The starting design was a 125-residue nanobody that sat against the bacterial ethanolamine utilization protein EutN mainly through its CDR3 loop. All structures and outcomes here came from computational prediction, not measurement, and real binding may differ.

Target sequence: MILAKVLGPVVATAKHPSFIGRTIYVVQPVDSQKKPTGKSFLALDNVQARKEDLVLVLREGNGCRQILKDDLAPVNALITGIVDQVD

Starting nanobody, numbered sequentially along the chain rather than by an antibody scheme: QVQLVESGGGSVQAGGSLRLSCAASGSTSSIYAMGWFRQAPGKEREGVAALNTDDGDTYYADSVKGRFTVSLDNAKNTVYLQMNSLKPEDTALYYCAAFDRDGTLYLIVESYDYWGQGTQVTVSA

The predicted pose of the binder on its target:
Amino acid sequence: MILAKVLGPVVATAKHPSFIGRTIYVVQPVDSQKKPTGKSFLALDNVQARKEDLVLVLREGNGCRQILKDDLAPVNALITGIVDQVD
Amino acid sequence: QVQLVESGGGSVQAGGSLRLSCAASGSTSSIYAMGWFRQAPGKEREGVAALNTDDGDTYYADSVKGRFTVSLDNAKNTVYLQMNSLKPEDTALYYCAAFDRDGTLYLIVESYDYWGQGTQVTVSA
């Protein structure tokens, strides 16, 4: 799992069934001091995160498909939790 | 920097087959995934198939599943799209695409950083 900041939703029509009913976010990976640690990427929301939330992202495709209960999901990044603070 | 060049497009009758190729050059060792997208006239570009270059896992749009197969030749840095049982609705400009970052969504246009120029596939009734 990695820590990331939600930058905002993708404003595009996703047609794959696995994305229906879920928001696709652009997320910025960060360290524990909220400093950027890599290039931003798309992640599928599973927890109703909002813009500017600090979130936990699973970047393990088999794990994403298990959580989604969707063996065919073309998902390699899933938002699995919202972080209230980082100690 | 990655450059992508598609080839193999053409015209075929319904029920026929074509094989598209996409040769990658430049910083190809950084590529995490490659995929195929298509755009019919007046339509938005849509994901067709994708392949993770590390583990070889593949993903398909529902409309092509069972008919199309994506594969990779690592020695040539070339991805293929074998298209079987072609239908008139498969007529489109087909693009190869790639991205070089860990963890994202496959069949979504916004995930991909590098794009080819496209190759036309036309399927007549």

The nanobody's Leu105 and Ile108 lay on a nonpolar patch formed by the target's Phe19, Ile24 and Leu42. Its Thr104 and Tyr106 made backbone hydrogen bonds to the target loop running from Pro74 to Asn76, and its Asp100 and Asp113 formed salt bridges with target Lys39. Outside CDR3, binder Tyr32 hydrogen-bonded to target Asn76, and binder Tyr59 to target Arg65. Each trial mutated the nanobody and was compared with the reference, meaning the best design so far, initially this one.

The first trial was Ile108→Arg, at the CDR3 residue resting on the target's Phe19, Ile24 and Leu42. Predicted binding was greatly reduced, and the variant could not be placed on the target with confidence. Arginine's charged group needs water or polar partners, which this oily patch was unlikely to supply.

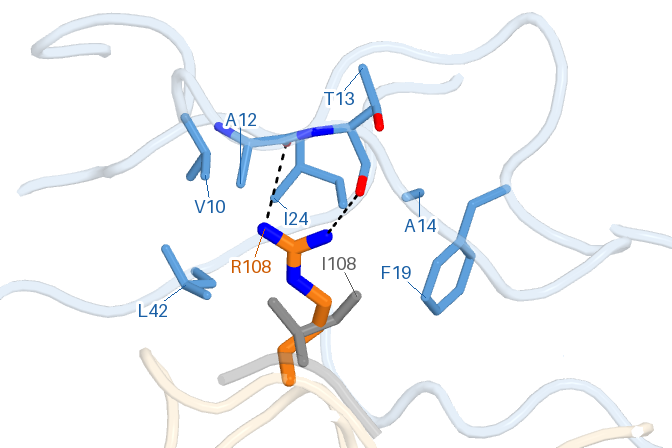
Ile108→Arg near target Phe19, Ile24 and Leu42, with the old side chain in gray, the new one in orange and target residues in blue. The close-ups each come from a single predicted structure, whose polar contacts are dashed; a bond that most other predictions lack is treated as absent in the text.

Gly103→His added a side chain where CDR3 only grazed the target's Phe41, Arg59, Asn76 and Ala77. The variant ranked worse. Histidine made just marginal contact with target Arg59 and Asn76, although binder Tyr106 gained a hydrogen bond to the latter. Glycine can adopt backbone angles that other residues resist, and the loop may have depended on that freedom.

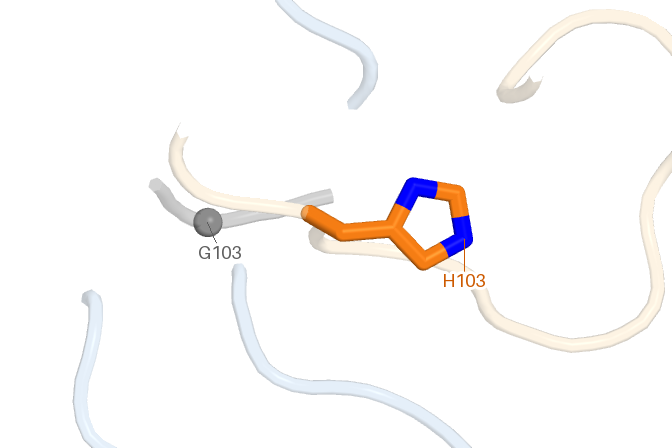
Gly103→His, with the old binder laid onto the new pose and no target residue near enough to draw.

Leu105→Glu put an acid in place of the leucine nestled among the target's Phe19, Ile24, Leu42, Ala43 and Val75. Predicted affinity decreased sharply, and no reliable binding arrangement emerged. Burying a carboxylate among these hydrophobic residues would probably cost its hydration and return little.

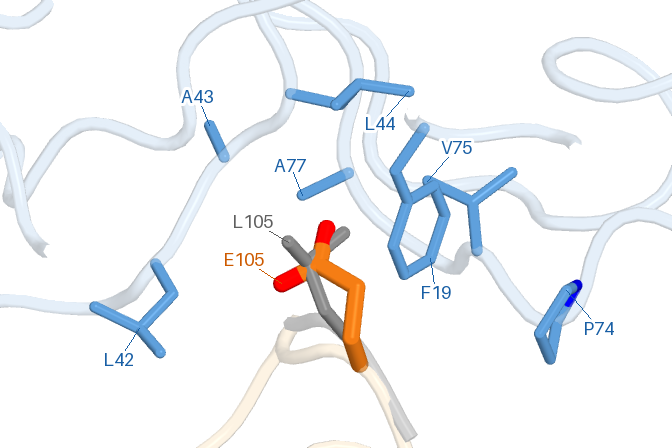
Leu105→Glu, shown with target Phe19, Leu42 and Val75.

Tyr106→Gly removed a ring that lay against the target's Pro74 and Asn76, at a residue whose backbone also bonded to that of Pro74. This design was far inferior by the score, and its placement was uncertain. Glycine could in principle make the same backbone bond, so the likely losses were the ring's packing and some stiffness in the loop.

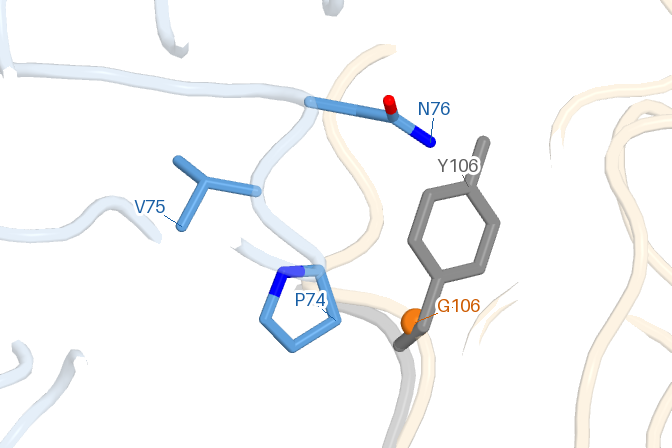
Tyr106→Gly beside target Pro74, Val75 and Asn76.

Tyr106→Trp tried a larger ring against the same target residues, Pro74 and Asn76. It ranked worse. Tryptophan kept the backbone bond and the packing, and binder Thr104 gained contact with target Ala77. However, binder Tyr59 no longer packed against target Arg65, and binder Arg101 drew away from target Lys39. The extra bulk may have shifted the wider fit.

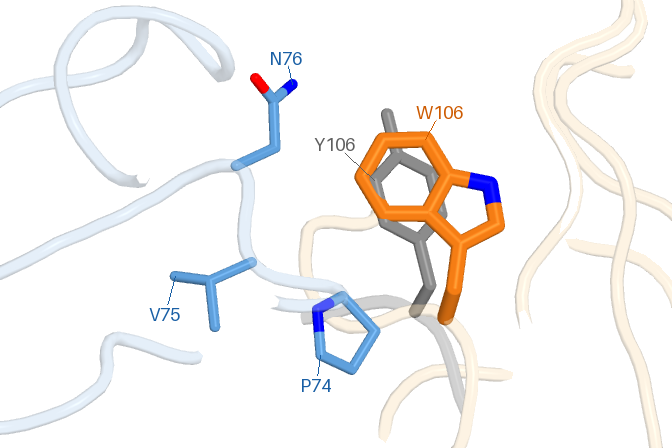
Tyr106→Trp with the target segment from Pro74 to Asn76.

The next mutation, Leu107→Glu, replaced another CDR3 side chain that leaned on target Pro74. Predicted binding was much reduced, with no trustworthy pose. A proline ring offers a carboxylate no hydrogen-bond donor, so the change probably gave up nonpolar contact without gaining a polar one.

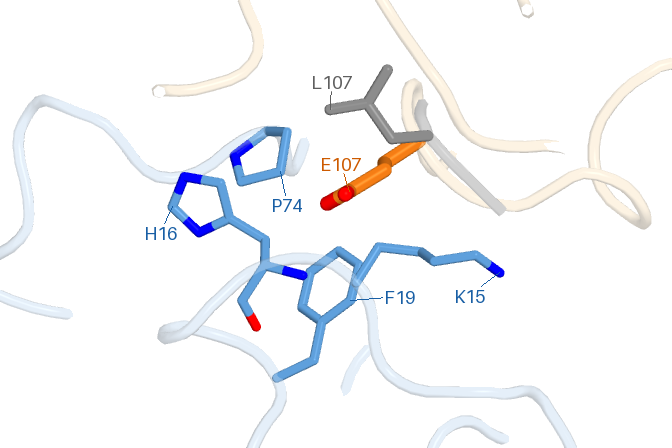
Leu107→Glu near target Lys15, His16, Phe19 and Pro74.

Leu105→Lys brought a positive charge to the site lined by target Phe19, Ile24, Leu42, Ala43 and Val75. The variant ranked far worse and had no dependable position on the target. Together with the glutamate result, this suggested that the site disfavored charge of either sign.

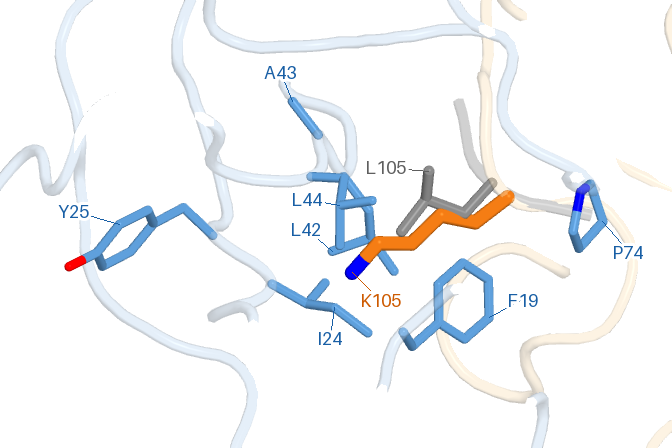
Leu105→Lys laid onto the earlier design's pose, with target Phe19, Ile24 and Leu42.

Ser111→Pro altered a CDR3 residue that only brushed target Leu42. The result was inferior by the score, and the modelled complex was uncertain. So slight a contact did not explain this, but proline restricts the backbone and lacks serine's hydroxyl, and either could have disturbed the loop.

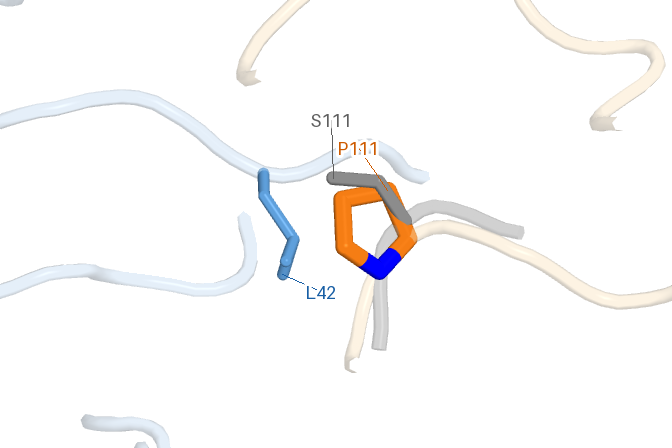
Ser111→Pro next to target Leu42.

With Leu105→Ser, a small, uncharged polar residue replaced the leucine contacting target Phe19, Ile24, Leu42, Ala43 and Val75. There was a large decrease in predicted affinity, and no convincing pose was found. Avoiding charge was apparently not enough, since serine would leave much of the hydrophobic site unfilled.

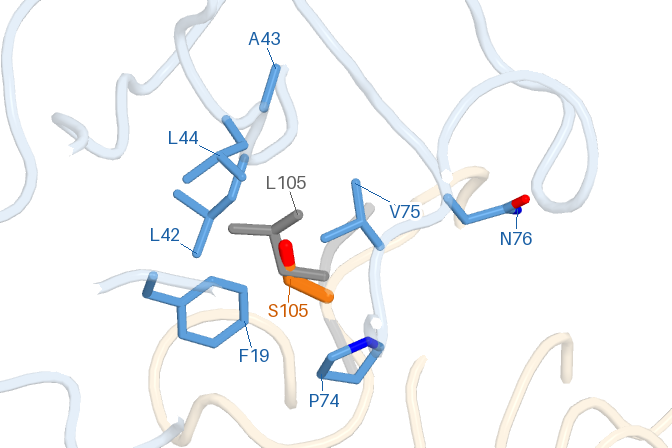
Leu105→Ser laid onto the earlier design's pose, with target Phe19, Leu42 and Val75.

Thr104→Asn changed a residue that hydrogen-bonded to the backbone of target Leu42 and paired its own backbone with that of target Asn76. Predicted binding was improved, and this variant became the reference. Asparagine kept those bonds, added backbone-to-backbone bonds with target Leu42 and Ala77, and packed against target Phe41. Elsewhere, the binder's Glu44 gained a hydrogen bond to target Thr13, its Asp102 one to target Asn76, and its Asp57 a salt bridge to target Arg65, while the bridge from its Asp113 to target Lys39 was lost. Asparagine lacks threonine's branch next to the backbone, which may have let the loop settle closer to the target's main chain.

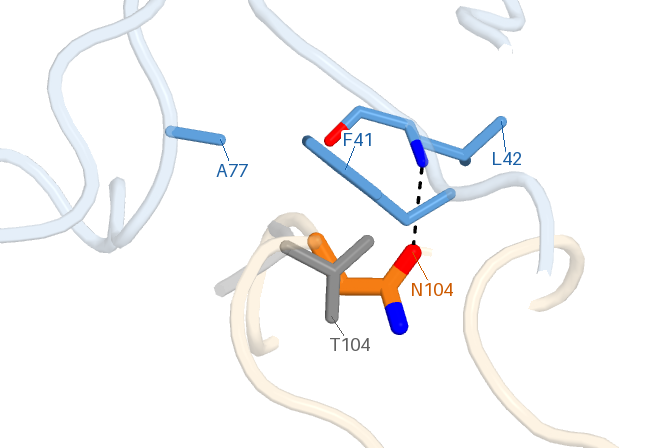
Thr104→Asn among target Phe41, Leu42 and Ala77.

Gly103→Leu was made on this new reference, in which the glycine's backbone hydrogen-bonded to target Asn76. It ranked far worse. Leucine hardly reached Asn76, and the links from binder Tyr32, Glu44 and Asp57 to target Asn76, Thr13 and Arg65, respectively, disappeared. As with histidine, a side chain here probably forced the loop out of its preferred shape.

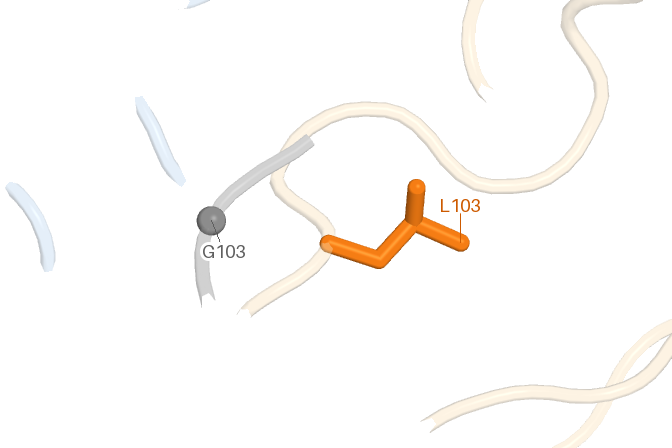
Gly103→Leu, with the old binder laid onto the new pose and no target residue within drawing range.

Leu105→Ala shortened the side chain that now packed against the target's Phe19, Ile24 and Val75. Predicted affinity decreased steeply, and the pose became unreliable. Alanine is nonpolar but offers only a methyl group, so the site appeared to need leucine's volume as well as its hydrophobicity.

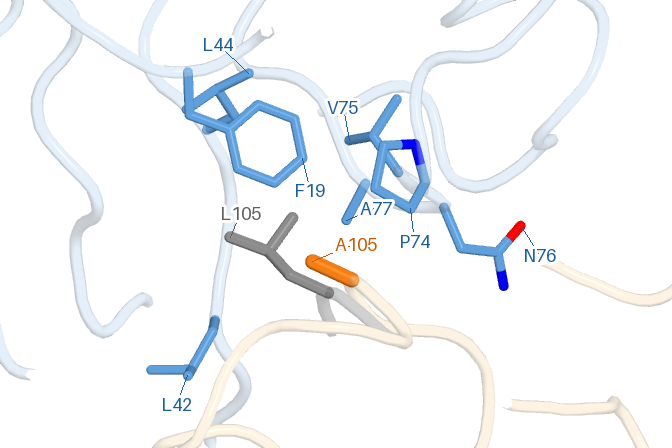
Leu105→Ala, shown with target Phe19, Leu42 and Val75.

Tyr106→Lys exchanged the ring on target Pro74 and Asn76 for a flexible, charged chain. By the score it was far inferior, and the binder's location on the target was left in doubt. Both substitutions lacking a ring had cost more than tryptophan did, which pointed to a preference for a flat aromatic face against the proline.

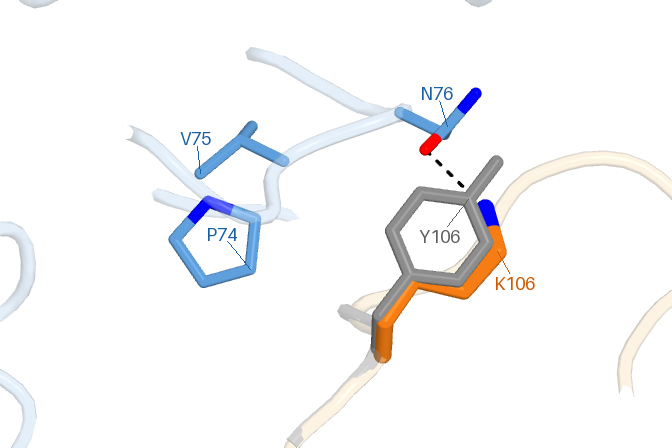
Tyr106→Lys alongside target Pro74, Val75 and Asn76.

In CDR2, Tyr59→Asp replaced a residue that hydrogen-bonded to target Arg65 and lay against both that arginine and target Pro74. Predicted binding was strongly reduced, and no credible complex was obtained. Although an acid might seem a natural partner for arginine, aspartate was probably too short to reproduce tyrosine's reach and could not replace its ring.

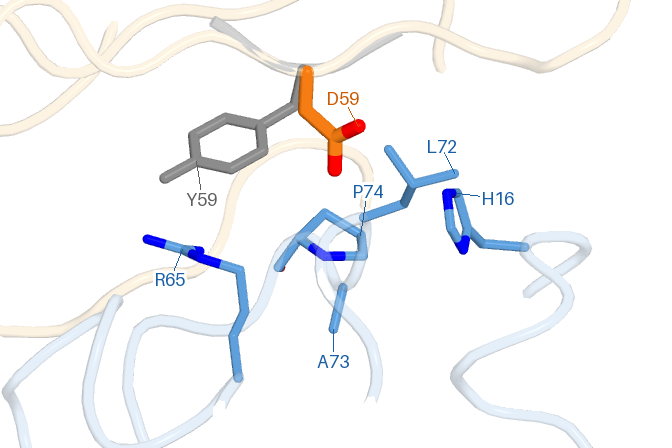
Tyr59→Asp laid onto the earlier design's pose, with target Arg65, Ala73 and Pro74.

Ile108→Val trimmed one carbon from a side chain that, in the reference, touched the target's Ala14, Phe19 and Ile24. The variant ranked better and was carried forward as the reference, together with Asn104. Valine packed against target Phe19 and Leu42, and binder Tyr59 regained contact with target Ala73. Unlike arginine, valine preserved the nonpolar character of the position, and its smaller size may have allowed a more comfortable fit.

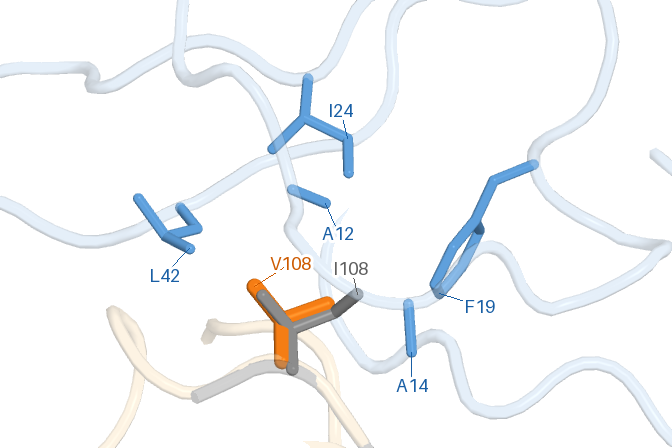
Ile108→Val amid target Ala14, Phe19, Ile24 and Leu42.

Asn104→Asp swapped an amide for a carboxylate at the residue that packed on target Phe41 and bonded to the backbones of target Leu42, Asn76 and Ala77. Predicted affinity decreased greatly. Aspartate still touched Phe41 and kept bonds to Leu42 and Asn76, but the backbone-to-backbone bonds with Leu42 and Ala77 were gone. So were the salt bridge from binder Asp57 to target Arg65 and the hydrogen bond from binder Arg101 to target Ser40. Aspartate's side chain has nearly the same shape but is charged and cannot donate a hydrogen bond, which probably suited a site lined with backbone groups poorly.

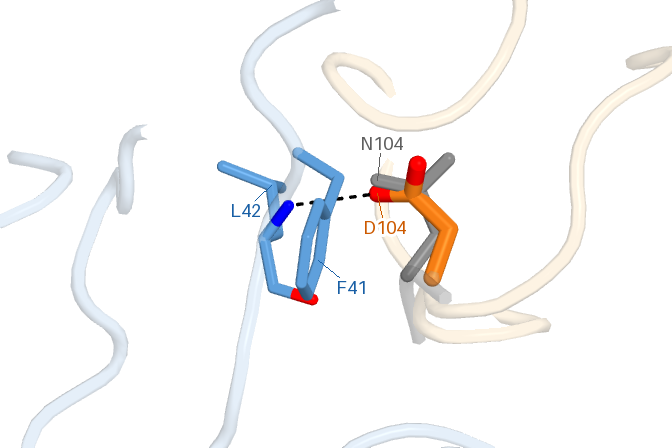
Asn104→Asp beside target Phe41 and Leu42.

Asn104→Leu placed a nonpolar side chain of similar size at the same contact with target Phe41, Leu42, Asn76 and Ala77. This variant ranked far worse. Leucine retained only the backbone bond to Asn76, while binder Asp102 and Gly103 lost their hydrogen bonds to that target residue. Size alone did not seem to account for asparagine's advantage, and a neutral polar group was probably needed.

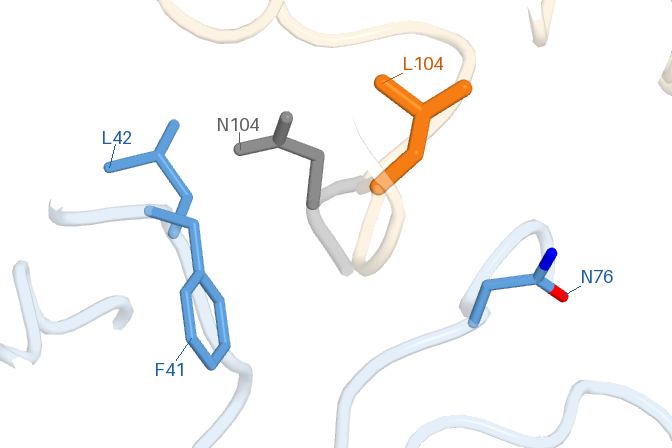
Asn104→Leu with target Phe41, Leu42 and Asn76.

Ser111→Ile introduced a bulkier hydrophobic residue where serine made only glancing contact with target Leu42. The design was much inferior by the score and lacked a well-defined pose. The contacts again gave no explanation, though the proline and isoleucine results both fitted a role for a small polar residue in shaping CDR3.

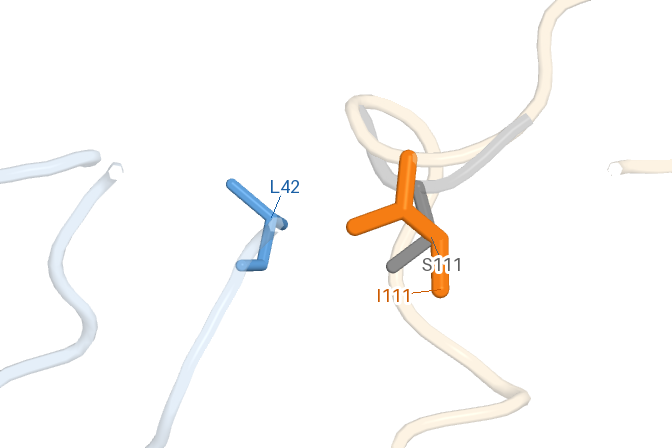
Ser111→Ile laid onto the earlier design's pose, near target Leu42.

Tyr32→Arg changed the CDR1 residue that packed against target Asn76 and hydrogen-bonded to it. Predicted binding was essentially unchanged, and the reference was kept. Arginine made no lasting contact with the target. Binder Asp102 lost its salt bridge to target Arg59 and its hydrogen bond to target Asn76, while binder Leu105 gained contact with target Leu42. The lost interactions may have contributed little, or been offset by that packing.

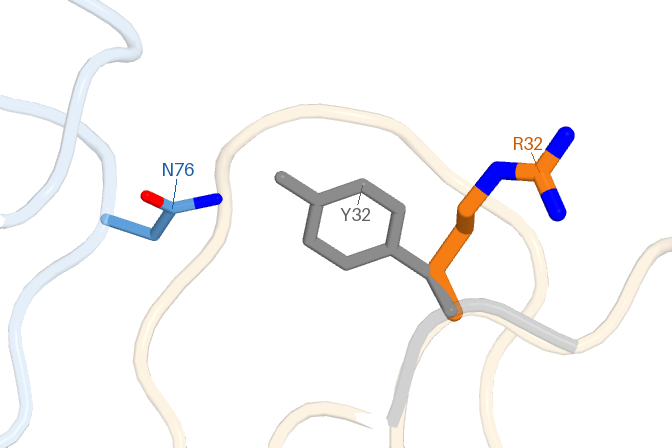
Tyr32→Arg near target Asn76.

The best design overall was Thr104→Asn/Ile108→Val. It ranked far better than the starting nanobody, and its interface was predicted with confidence.

Final sequence: QVQLVESGGGSVQAGGSLRLSCAASGSTSSIYAMGWFRQAPGKEREGVAALNTDDGDTYYADSVKGRFTVSLDNAKNTVYLQMNSLKPEDTALYYCAAFDRDGNLYLVVESYDYWGQGTQVTVSA

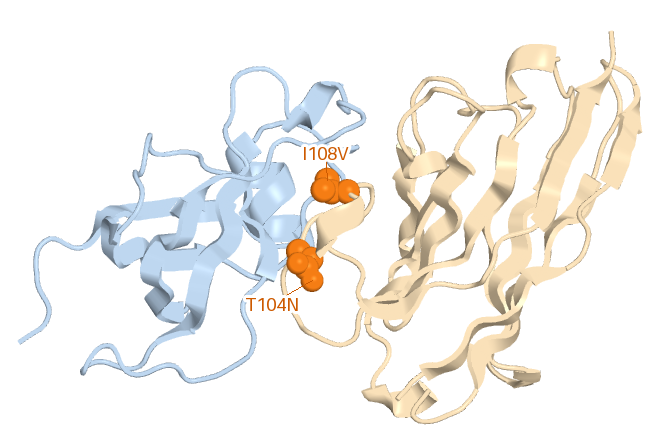
The whole final complex, with the target in pale blue, the binder in pale orange and the side chains that differ from the start as orange spheres.

Against EutN, the predictions favored a CDR3 that combined hydrophobic packing with hydrogen bonds to the target's backbone. Binder position 105 needed a full-sized nonpolar side chain, leucine, against target Phe19, Ile24 and Val75, while position 108 did best with the compact valine against target Phe19 and Leu42. Position 104 favored the neutral amide of asparagine, where the loop met the main chain of target Leu42, Asn76 and Ala77. Around target Pro74, the preferred binder residues were tyrosine at 106, leucine at 107 and tyrosine at 59, which also engaged target Arg65. Glycine at 103 and serine at 111 were worth keeping despite little direct contact, whereas the contacts of binder Tyr32 appeared dispensable.

The changes to avoid, according to the predictions, were charged residues at binder positions 104 through 108, small residues at 105, leucine at 104, loss of the aromatic ring at 59 or 106, and added bulk at 103, 106 or 111.